Side-chain substitutions in a minibinder directed at a Haloarchaeobius OB-fold protein

The target was a Zn-ribbon domain-containing OB-fold protein from Haloarchaeobius, and the sequence used may represent a single domain of it.

Target sequence: MSRASAHPGYDDFLDAIDADAGYYLHCQSGHGVVPPARRCPVCGDVELEKRQLPETGVLEDVTTIHVAPTAFEGAAPYHVGLARFGSVTVTGRVRGLDDAETATGTDVVPSAEPAASGDARLLVLRPTE

The site lay across a group of β-strands, the loops around them and a helix near the N-terminus. It was addressed with a helical minibinder of 63 residues. All structures and effects on binding described here were predicted computationally, and none was measured by experiment.

Starting binder sequence: DKDFFDKILEYIKKYGDEKMERIFKHVLQQVKNSGLDPNSPEFIEEFRRIFGAFFPPYLFLIQ

Predicted starting complex, target first:
């Protein structure tokens, strides 16, 4: 629980997802910013407005990790993907997916879950079905 | 450290695919957007924390 970060944005993003209150930031020029940051990475704008993250996203890229050392034998194969939530894209571990080759276009919901190693957390993406 | 990121990218080119490379670059950009100094150990640590949650085998093998 008590993870200190030099930048609160990623952990704040995961906390918000966990609380069913996901959000992104929106600059005056219309760029979406996720996770939260001090300024827009596209134009440098520091006036950022909080916007509700869409409840579902769409998978755009999915890659499969096939190779695991013996210490991770039960973990592979698994999937990691990029999903678009409206105007922003996020990385997530993809679970519940039958076939990675046909995964693009699948609607997903996000959750914040513990990572396999350490006390880190990660975004998990699951099909809506 | 440039060597660290170059080694990860080399491993992705050998064992991964173009989609994995795009995801690696997306995570790297995410950490750059945090405002952390790219030359600082805090930058590397944050990247390890985020990328390592998604790709533990790639960090485990490089260490």
């Amino acid at each position: 629980m008590s993870r200190a970060s030099a930048h609160p944005g990623y952990d704040d993003f995961l906390d918000a997802i966990d609380a069913d209150a996901g959000y992104y930031l929106h600059c005056q020029s219309g760029h979406g910013v996720v996770p939260p940051a001090r300024r827009c990475p596209v134009c440098g704008d520091v006036e950022l407005e909080k916007r509700q993250l869409p409840e579902t996203g769409v998978l755009e890229d999915v890659t499969t990790i096939h190779v695991a050392p013996t210490a991770f034998e039960g973990a592979a194969p698994y999937h990691v993907g990029l999903a678009r939530f409206g105007s922003v894209t996020v990385t997530g571990r993809v679970r519940g997916l039958d076939d990675a080759e046909t995964a693009t276009g699948t609607d997903v919901v996000p959750s914040a879950e513990p990572a396999a190693s350490g006390d880190a957390r990660l975004l998990v993406l699951r099909p809506t079905e | 450290d440039k060597d660290f990121f170059d080694k990860i990218l080399e491993y992705i080119k050998k064992y991964g695919d173009e989609k994995m490379e795009r995801i690696f670059k997306h995570v790297l950009q995410q950490v750059k957007n945090s405002g952390l100094d790219p030359n600082s150990p805090e930058f590397i640590e944050e990247f390890r924390r985020i990328f390592g949650a998604f790709f533990p085998p790639y960090l485990f093998l490089i260490q």

In the starting model, the binder's second helix lay along target strands bearing Thr63, Val80, Leu82 and Thr91, while its third helix met target Tyr10, Asp11 and Leu122. Each step was compared with the parent sequence, meaning the best design up to that point.

In step 1, F54Y left predicted affinity about the same. Binder Phe54, in the third helix, rested against target Val80, Thr91, Gly92, Arg93 and Leu122 and formed a backbone hydrogen bond with Tyr78. Tyrosine preserved these contacts and added hydrogen bonds to target Tyr10 and the backbone of Thr91 and Leu123. The cost of removing water from the hydroxyl may have offset those bonds, and phenylalanine was retained.

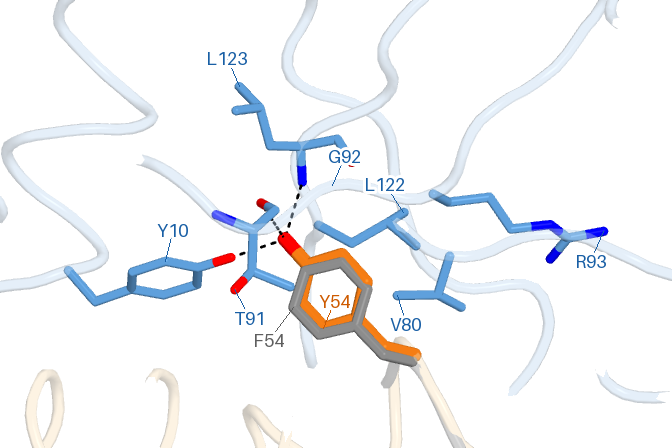
F54Y is shown with the old side chain in gray, the new one in orange and target residues, including Tyr10, Thr91 and Leu123, in blue. Each close-up shows one of several predicted models, with close polar atoms joined by dashes; a bond that most other predictions lack is treated as absent in the text.

Step 2 introduced A53Q, which was expected to reduce affinity. Like the alanine it replaced in the third helix, glutamine lay against target Leu122, and it also hydrogen-bonded to the backbone of Arg121. Binder Glu46 gained contact with target His7. Despite these additions, a polar amide was perhaps a poor neighbor for the leucine, and the variant was set aside.

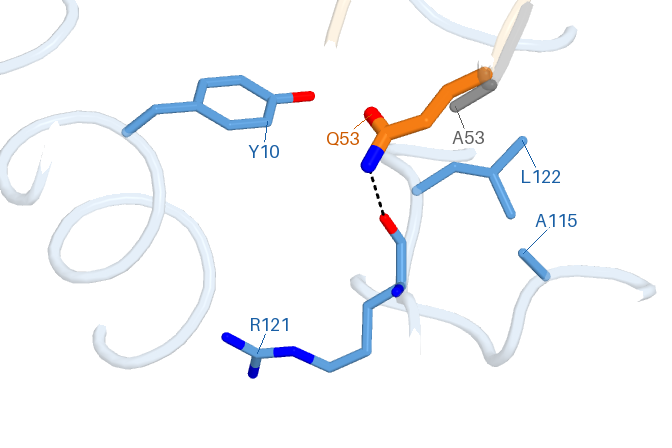
A53Q is shown beside target Arg121 and Leu122.

With D17Q/H26T/F54Q in step 3, predicted affinity decreased sharply, and the complex could not be modelled reliably. In the parent, binder Asp17 hydrogen-bonded from a loop to target Thr63, and His26 in the second helix bonded to Thr91 and the backbone of Thr89. Losing the well-packed Phe54 ring was a plausible cause, but its effect could not be separated from the other changes. None was kept.

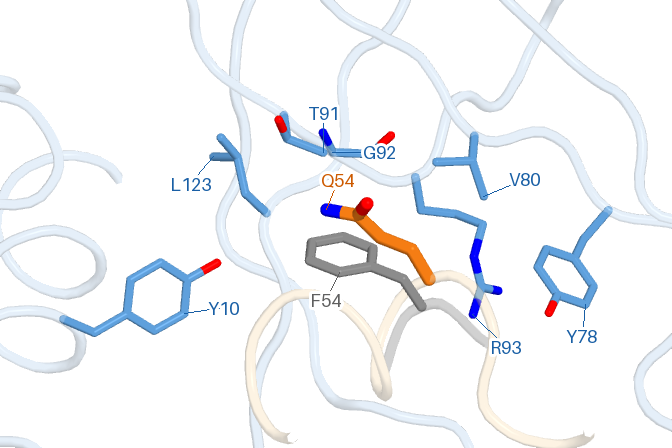
F54Q is shown among target Tyr78, Val80, Thr91 and Arg93.

The I50M variant of step 4 was expected to be a weaker binder. Both side chains at this third-helix position contacted target Tyr10, and binder Glu46 again reached target His7. The contacts offered no clear explanation, although flexible methionine may have paid more to settle against the ring. Isoleucine stayed.

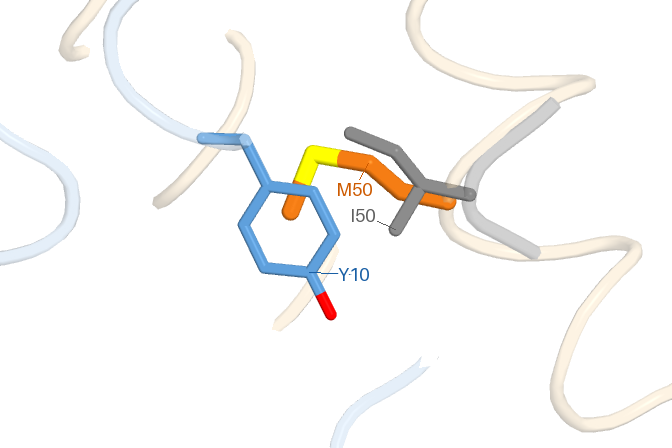
I50M is shown against target Tyr10.

In step 5, D17E was predicted to bind worse. The longer acid lost the hydrogen bond that binder Asp17 made to target Thr63 and only grazed Thr63, Thr64 and His66. New contacts elsewhere, including a salt bridge from binder Arg22 to target Glu60, did not compensate. Because the charge was unchanged, side-chain length probably mattered in this loop, and aspartate was retained.

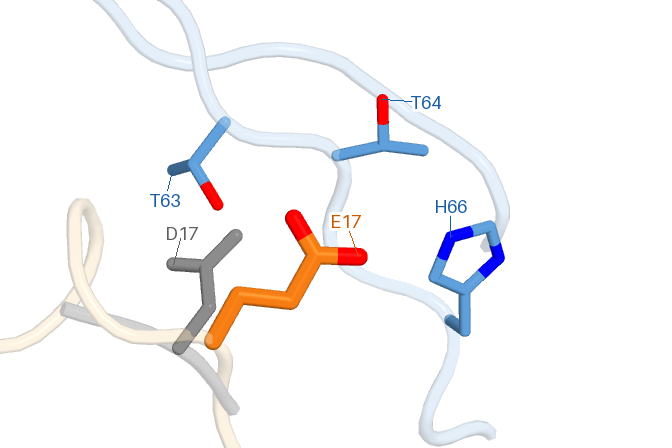
D17E is shown near target Thr63, Thr64 and His66.

Step 6 combined D17M/M20F/R22Y and was expected to reduce affinity greatly. The parent used Asp17 and second-helix Met20 to engage target Thr63, with Met20 also touching Ile65 and Arg22 forming a salt bridge with target Asp61. The variant adopted a different pose, with Met17 and Phe20 on target Pro69 and Tyr22 on Thr63. Removing both charged contacts may have let the helix slip, and the set was discarded.

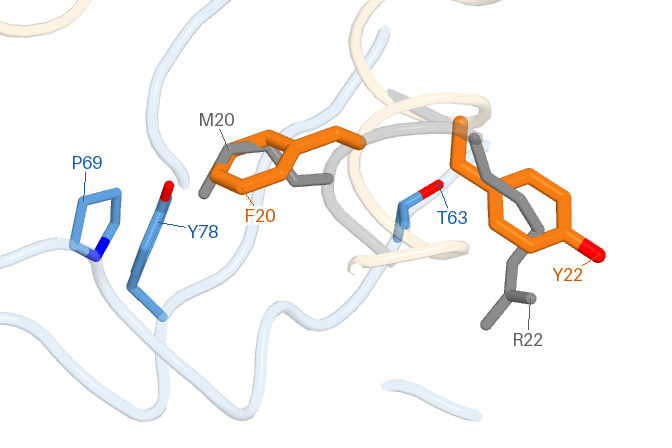
M20F and R22Y are shown near target Thr63, Pro69 and Tyr78, with the old binder superimposed on the new pose.

Predicted affinity decreased with R49H in step 7. Binder Arg49, in the third helix, had formed a salt bridge with target Asp11, whereas the shorter, largely neutral histidine leaned on target His7 and Ala120. Binder Glu46 gained a hydrogen bond to target His7, but binder Val27 lost contact with target Thr91. The missing charge pair was a likely cause, and arginine was kept.

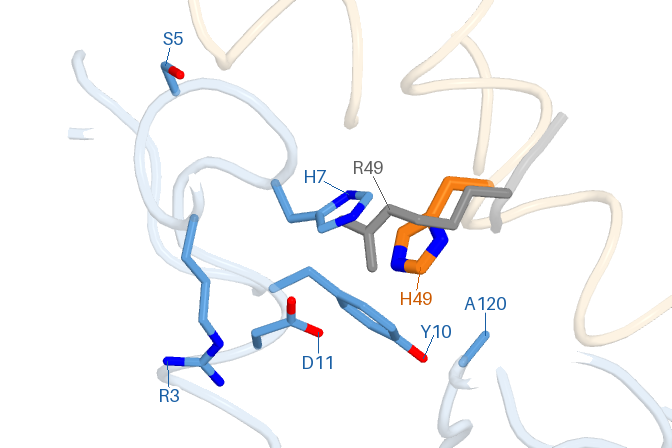
R49H is shown with target His7, Asp11 and Ala120.

In step 8, R22Q/P56I/F60L was expected to give a weaker binder. In the binder's fourth helix, Ile56 preserved the proline's contact with target Phe72 and added Ser117, while Leu60 reached Pro69 and Phe72 where phenylalanine had only brushed Ala71. Binder Gln22, however, could not form the salt bridge with target Asp61. That loss may have outweighed the extra packing, and the parent sequence stood.

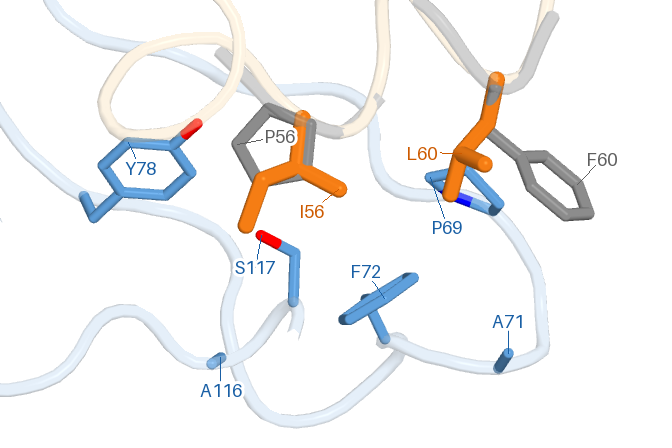
P56I and F60L are shown near target Pro69, Ala71, Phe72 and Ser117.

F60Q, in step 9, had no appreciable effect on predicted affinity. Glutamine exchanged a marginal contact with target Ala71 for packing on Pro69, and binder Pro57 gained contact with target Val67. The aromatic ring at this peripheral position therefore seemed to contribute little. The substitution was not adopted.

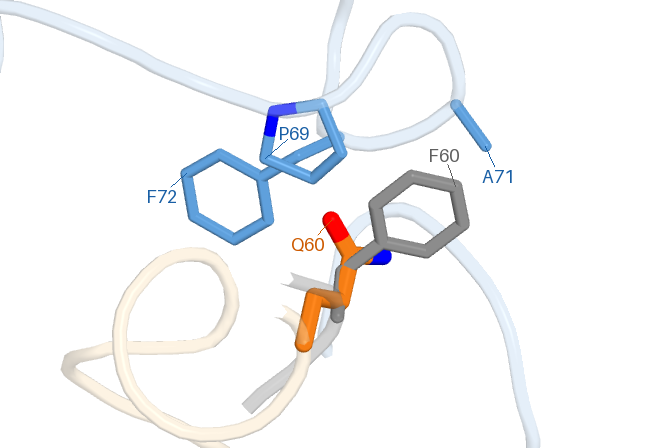
F60Q is shown near target Pro69, Ala71 and Phe72.

Step 10 tested M20Y/S34L/P57E, which was predicted to bind far worse and yielded no dependable pose. In the parent, binder Met20 covered target Thr63 and Ile65, Ser34 at the end of the second helix touched target His7, and Pro57 lay loosely by target Ile65 and Tyr78. Crowding by the larger residues or a charge beside nonpolar surface could have been responsible. All three substitutions were dropped.

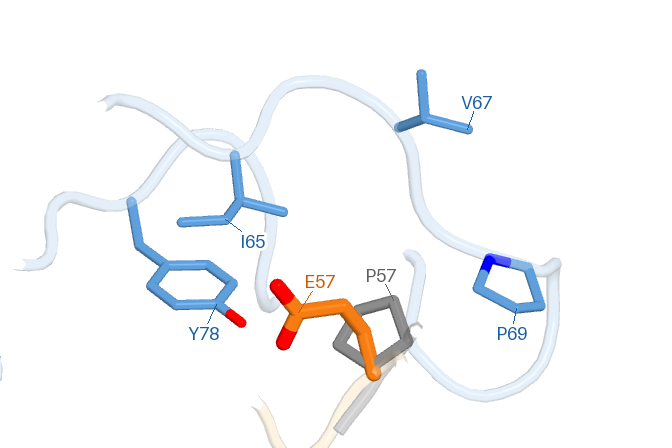
P57E is shown near target Ile65, Val67, Pro69 and Tyr78, with the variant superimposed on the earlier design's pose.

In step 11, H26N/A53L/F55M was expected to enhance affinity. Binder Asn26 kept the histidine's packing on target Leu82 and Val90 and hydrogen-bonded to both the side chains and the backbone of Thr89 and Thr91. A small amide that both donates and accepts hydrogen bonds plausibly suited this threonine-bearing strand. Binder Leu53 offered target Leu122 more nonpolar surface than alanine had, while Met55, in a loop, retained Ile65 but gave up the phenylalanine's contacts with Thr63 and Val80.

Elsewhere, binder Lys19 gained packing on target Thr63 and a hydrogen bond to the Val62 backbone. Binder Gln29 replaced Asn33 against target Pro41, and binder Gln30 left target Pro35. The gain could not be assigned to any one substitution, and all three entered the new parent sequence.

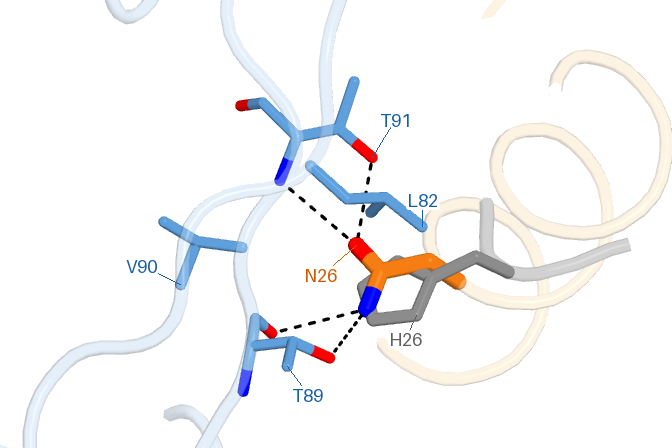
H26N is shown with target Leu82, Thr89, Val90 and Thr91.

Predicted affinity decreased when L53Q was made in step 12. Glutamine still touched target Leu122, but binder Asn26 lost a hydrogen bond to target Thr89 and its packing on Val90, and binder Gln29 left target Pro41. Glutamine had now fared worse than both alanine and leucine, suggesting a preference for a nonpolar side chain here. Leucine was retained.

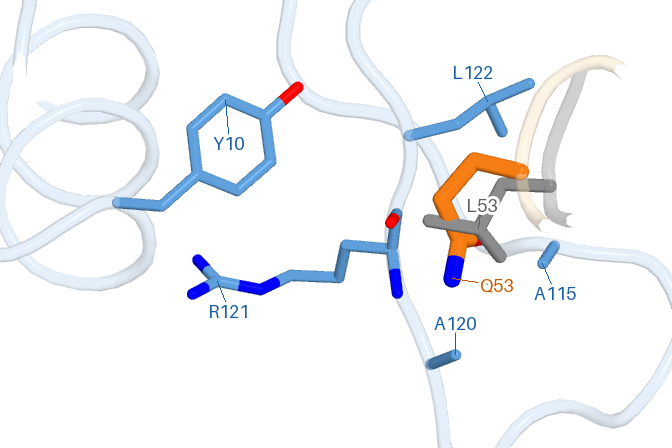
L53Q is shown near target Tyr10, Arg121 and Leu122.

The I23P/I50V/F54Q variant of step 13 was expected to be a much weaker binder, and its placement on the target was uncertain. Binder Ile23 had packed on target Val80, Gly81, Leu82 and Thr91, and a proline there could also have distorted the second helix. Valine shortened the side chain facing target Tyr10, and glutamine again removed the Phe54 ring. Their individual effects were unresolved, and none was carried forward.

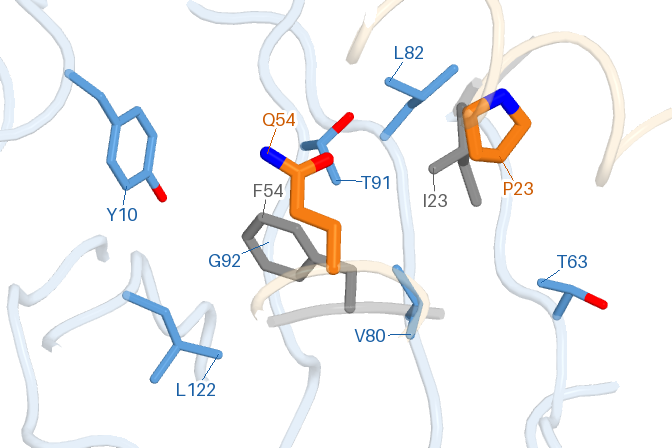
F54Q and I23P are shown near target Val80, Leu82, Thr91 and Leu122, with the variant superimposed on the earlier design's pose.

In step 14, K19L/Q29F/P56M was predicted to bind worse. Binder Leu19, in the second helix, spread over target Asp61, Val62, Thr63 and Leu82 but lacked the lysine's hydrogen bond to the Val62 backbone. Binder Phe29 and Met56 merely preserved contacts with target Pro41 and Phe72, respectively. Although some contacts formed elsewhere, binder Ile23 and Asn26 both lost target Leu82, so the new leucine may have displaced existing packing. The set was not kept.

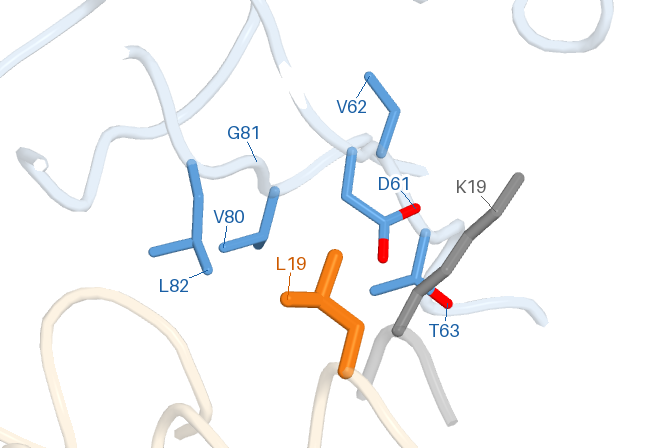
K19L is shown with target Asp61, Val62, Thr63 and Leu82.

Step 15 introduced E18P, with essentially no change in predicted affinity. Neither residue at this binder position made lasting contact with the target, although binder Ile23 lost target Gly81 and binder Asn33 lost target Ala37. Proline was probably tolerated because it lay at the start of the second helix, where a backbone hydrogen-bond donor is not needed. Glutamate remained.

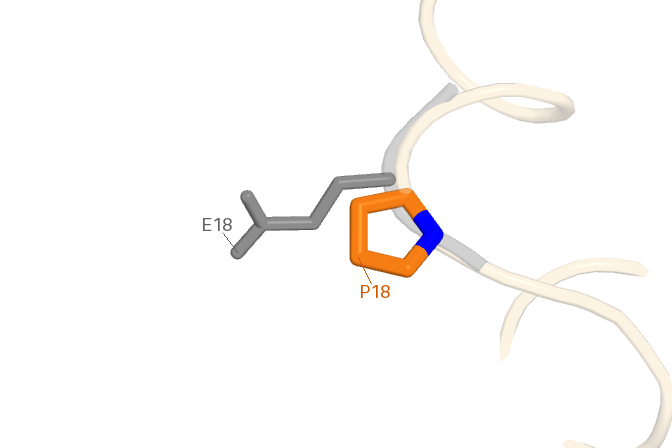
E18P is shown, with no target residue near enough to be drawn.

With P57Y in step 16, predicted affinity increased. Binder Pro57, in the fourth helix, had by then been resting on target Ile65 and Pro69, whereas tyrosine lay against Val67. The broad aromatic ring may have covered this nonpolar loop surface more effectively, although the contacts alone did not establish why. This variant became the parent sequence.

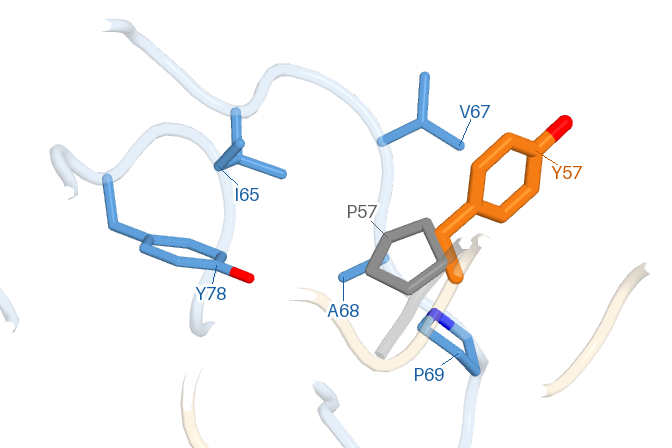
P57Y is shown near target Ile65, Val67 and Pro69.

In step 17, I23Y was expected to reduce affinity. Tyrosine kept the isoleucine's contacts with target Val80, Gly81 and Leu82, lost Thr91, and extended toward Asp61, hydrogen-bonding to Thr63 and nearby backbone. At the same time, binder Asp17, Lys19 and Met20 all lost their contacts with target Thr63. The larger ring apparently made its bonds at its neighbors' expense, and isoleucine was retained.

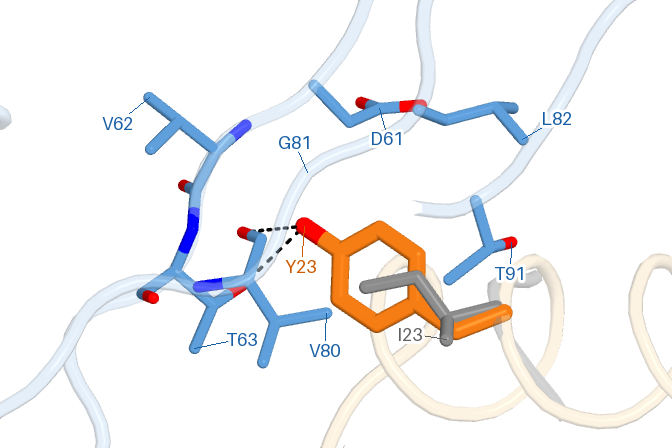
I23Y is shown among target Asp61, Val62, Thr63, Val80 and Leu82.

The N33L variant of step 18 was predicted to bind about as well as its parent. Binder Asn33, late in the second helix, had hydrogen-bonded to the backbone of target Val34. Leucine instead packed on target Ala37, Arg39 and Pro41, with backbone-to-backbone bonds to Arg38 and Arg39. Binder Gln30 and Ser34 also gained contacts with this loop, but Asn26 loosened its hold on target Thr89 and Val90, and Gln29 left Pro41. Gains and losses seemed to cancel, and asparagine stayed.

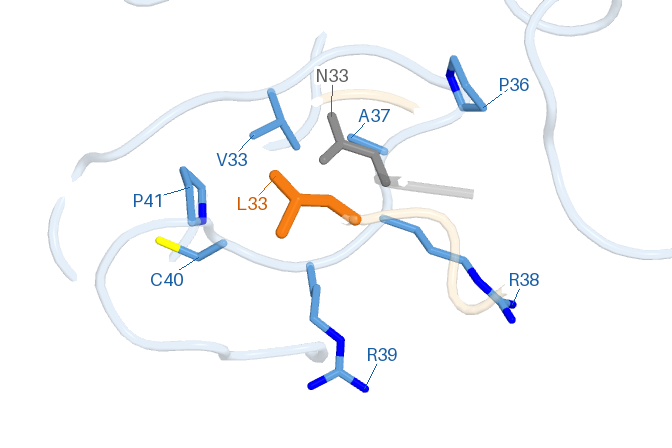
N33L is shown with target Ala37, Arg38, Arg39 and Pro41.

In step 19, E46M caused a large decrease in predicted affinity, and no reliable complex was obtained. Binder Glu46, in the third helix, had made only a glancing contact with target Tyr10, so direct contacts did not explain the result. Its charge may have supported the binder's own structure. The substitution was not adopted.

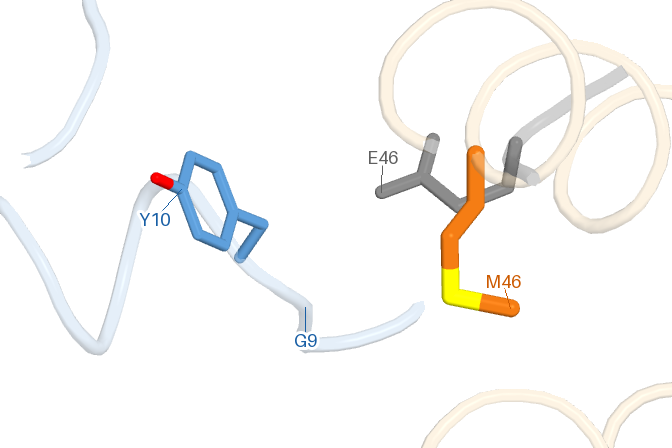
E46M is shown near target Gly9 and Tyr10, with the variant superimposed on the earlier design's pose.

The best design overall was that of step 16, carrying H26N/A53L/F55M/P57Y. It was predicted to bind far better than the starting design, and its interface was modelled with confidence.

Final binder sequence: DKDFFDKILEYIKKYGDEKMERIFKNVLQQVKNSGLDPNSPEFIEEFRRIFGLFMPYYLFLIQ

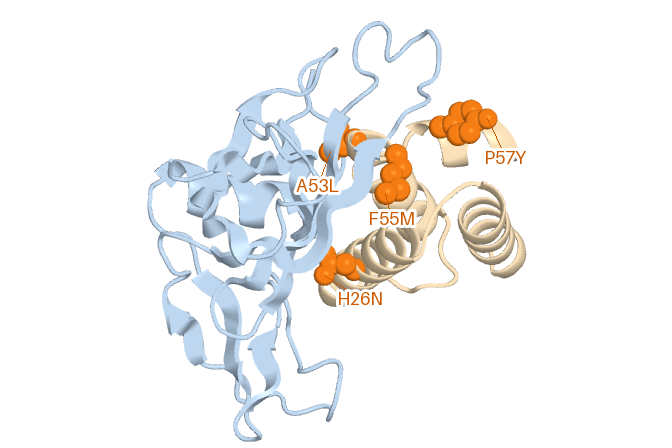
The whole final complex is shown with the target in pale blue, the binder in pale orange and side chains that differ from the start as orange spheres.

Overall, the predictions favored a nonpolar core on the target strands, with isoleucine at binder position 23 and an aromatic ring at 54 covering the surface around target Val80 and Thr91. Around it, they favored isoleucine at 50 against target Tyr10, a nonpolar residue at 53 against Leu122, and tyrosine at 57 against Val67. The preferred polar contacts joined binder Asp17 to target Thr63 and binder Arg49 to target Asp11. Binder Arg22 opposite target Asp61, Asn26 on Thr89 and Thr91, Lys19 on the Val62 backbone, and Met20 and Met55 on Ile65 also belonged to the favored design, but were changed only in combinations.

The predictions disfavored a longer acid at binder position 17, tyrosine at 23, glutamine at 53, loss of the Arg49 salt bridge, and methionine at 46 or 50. Positions 18, 33 and 60 tolerated the single substitutions tried. Additional hydrogen bonds or packing brought no predicted benefit when they displaced contacts already made along the target strands.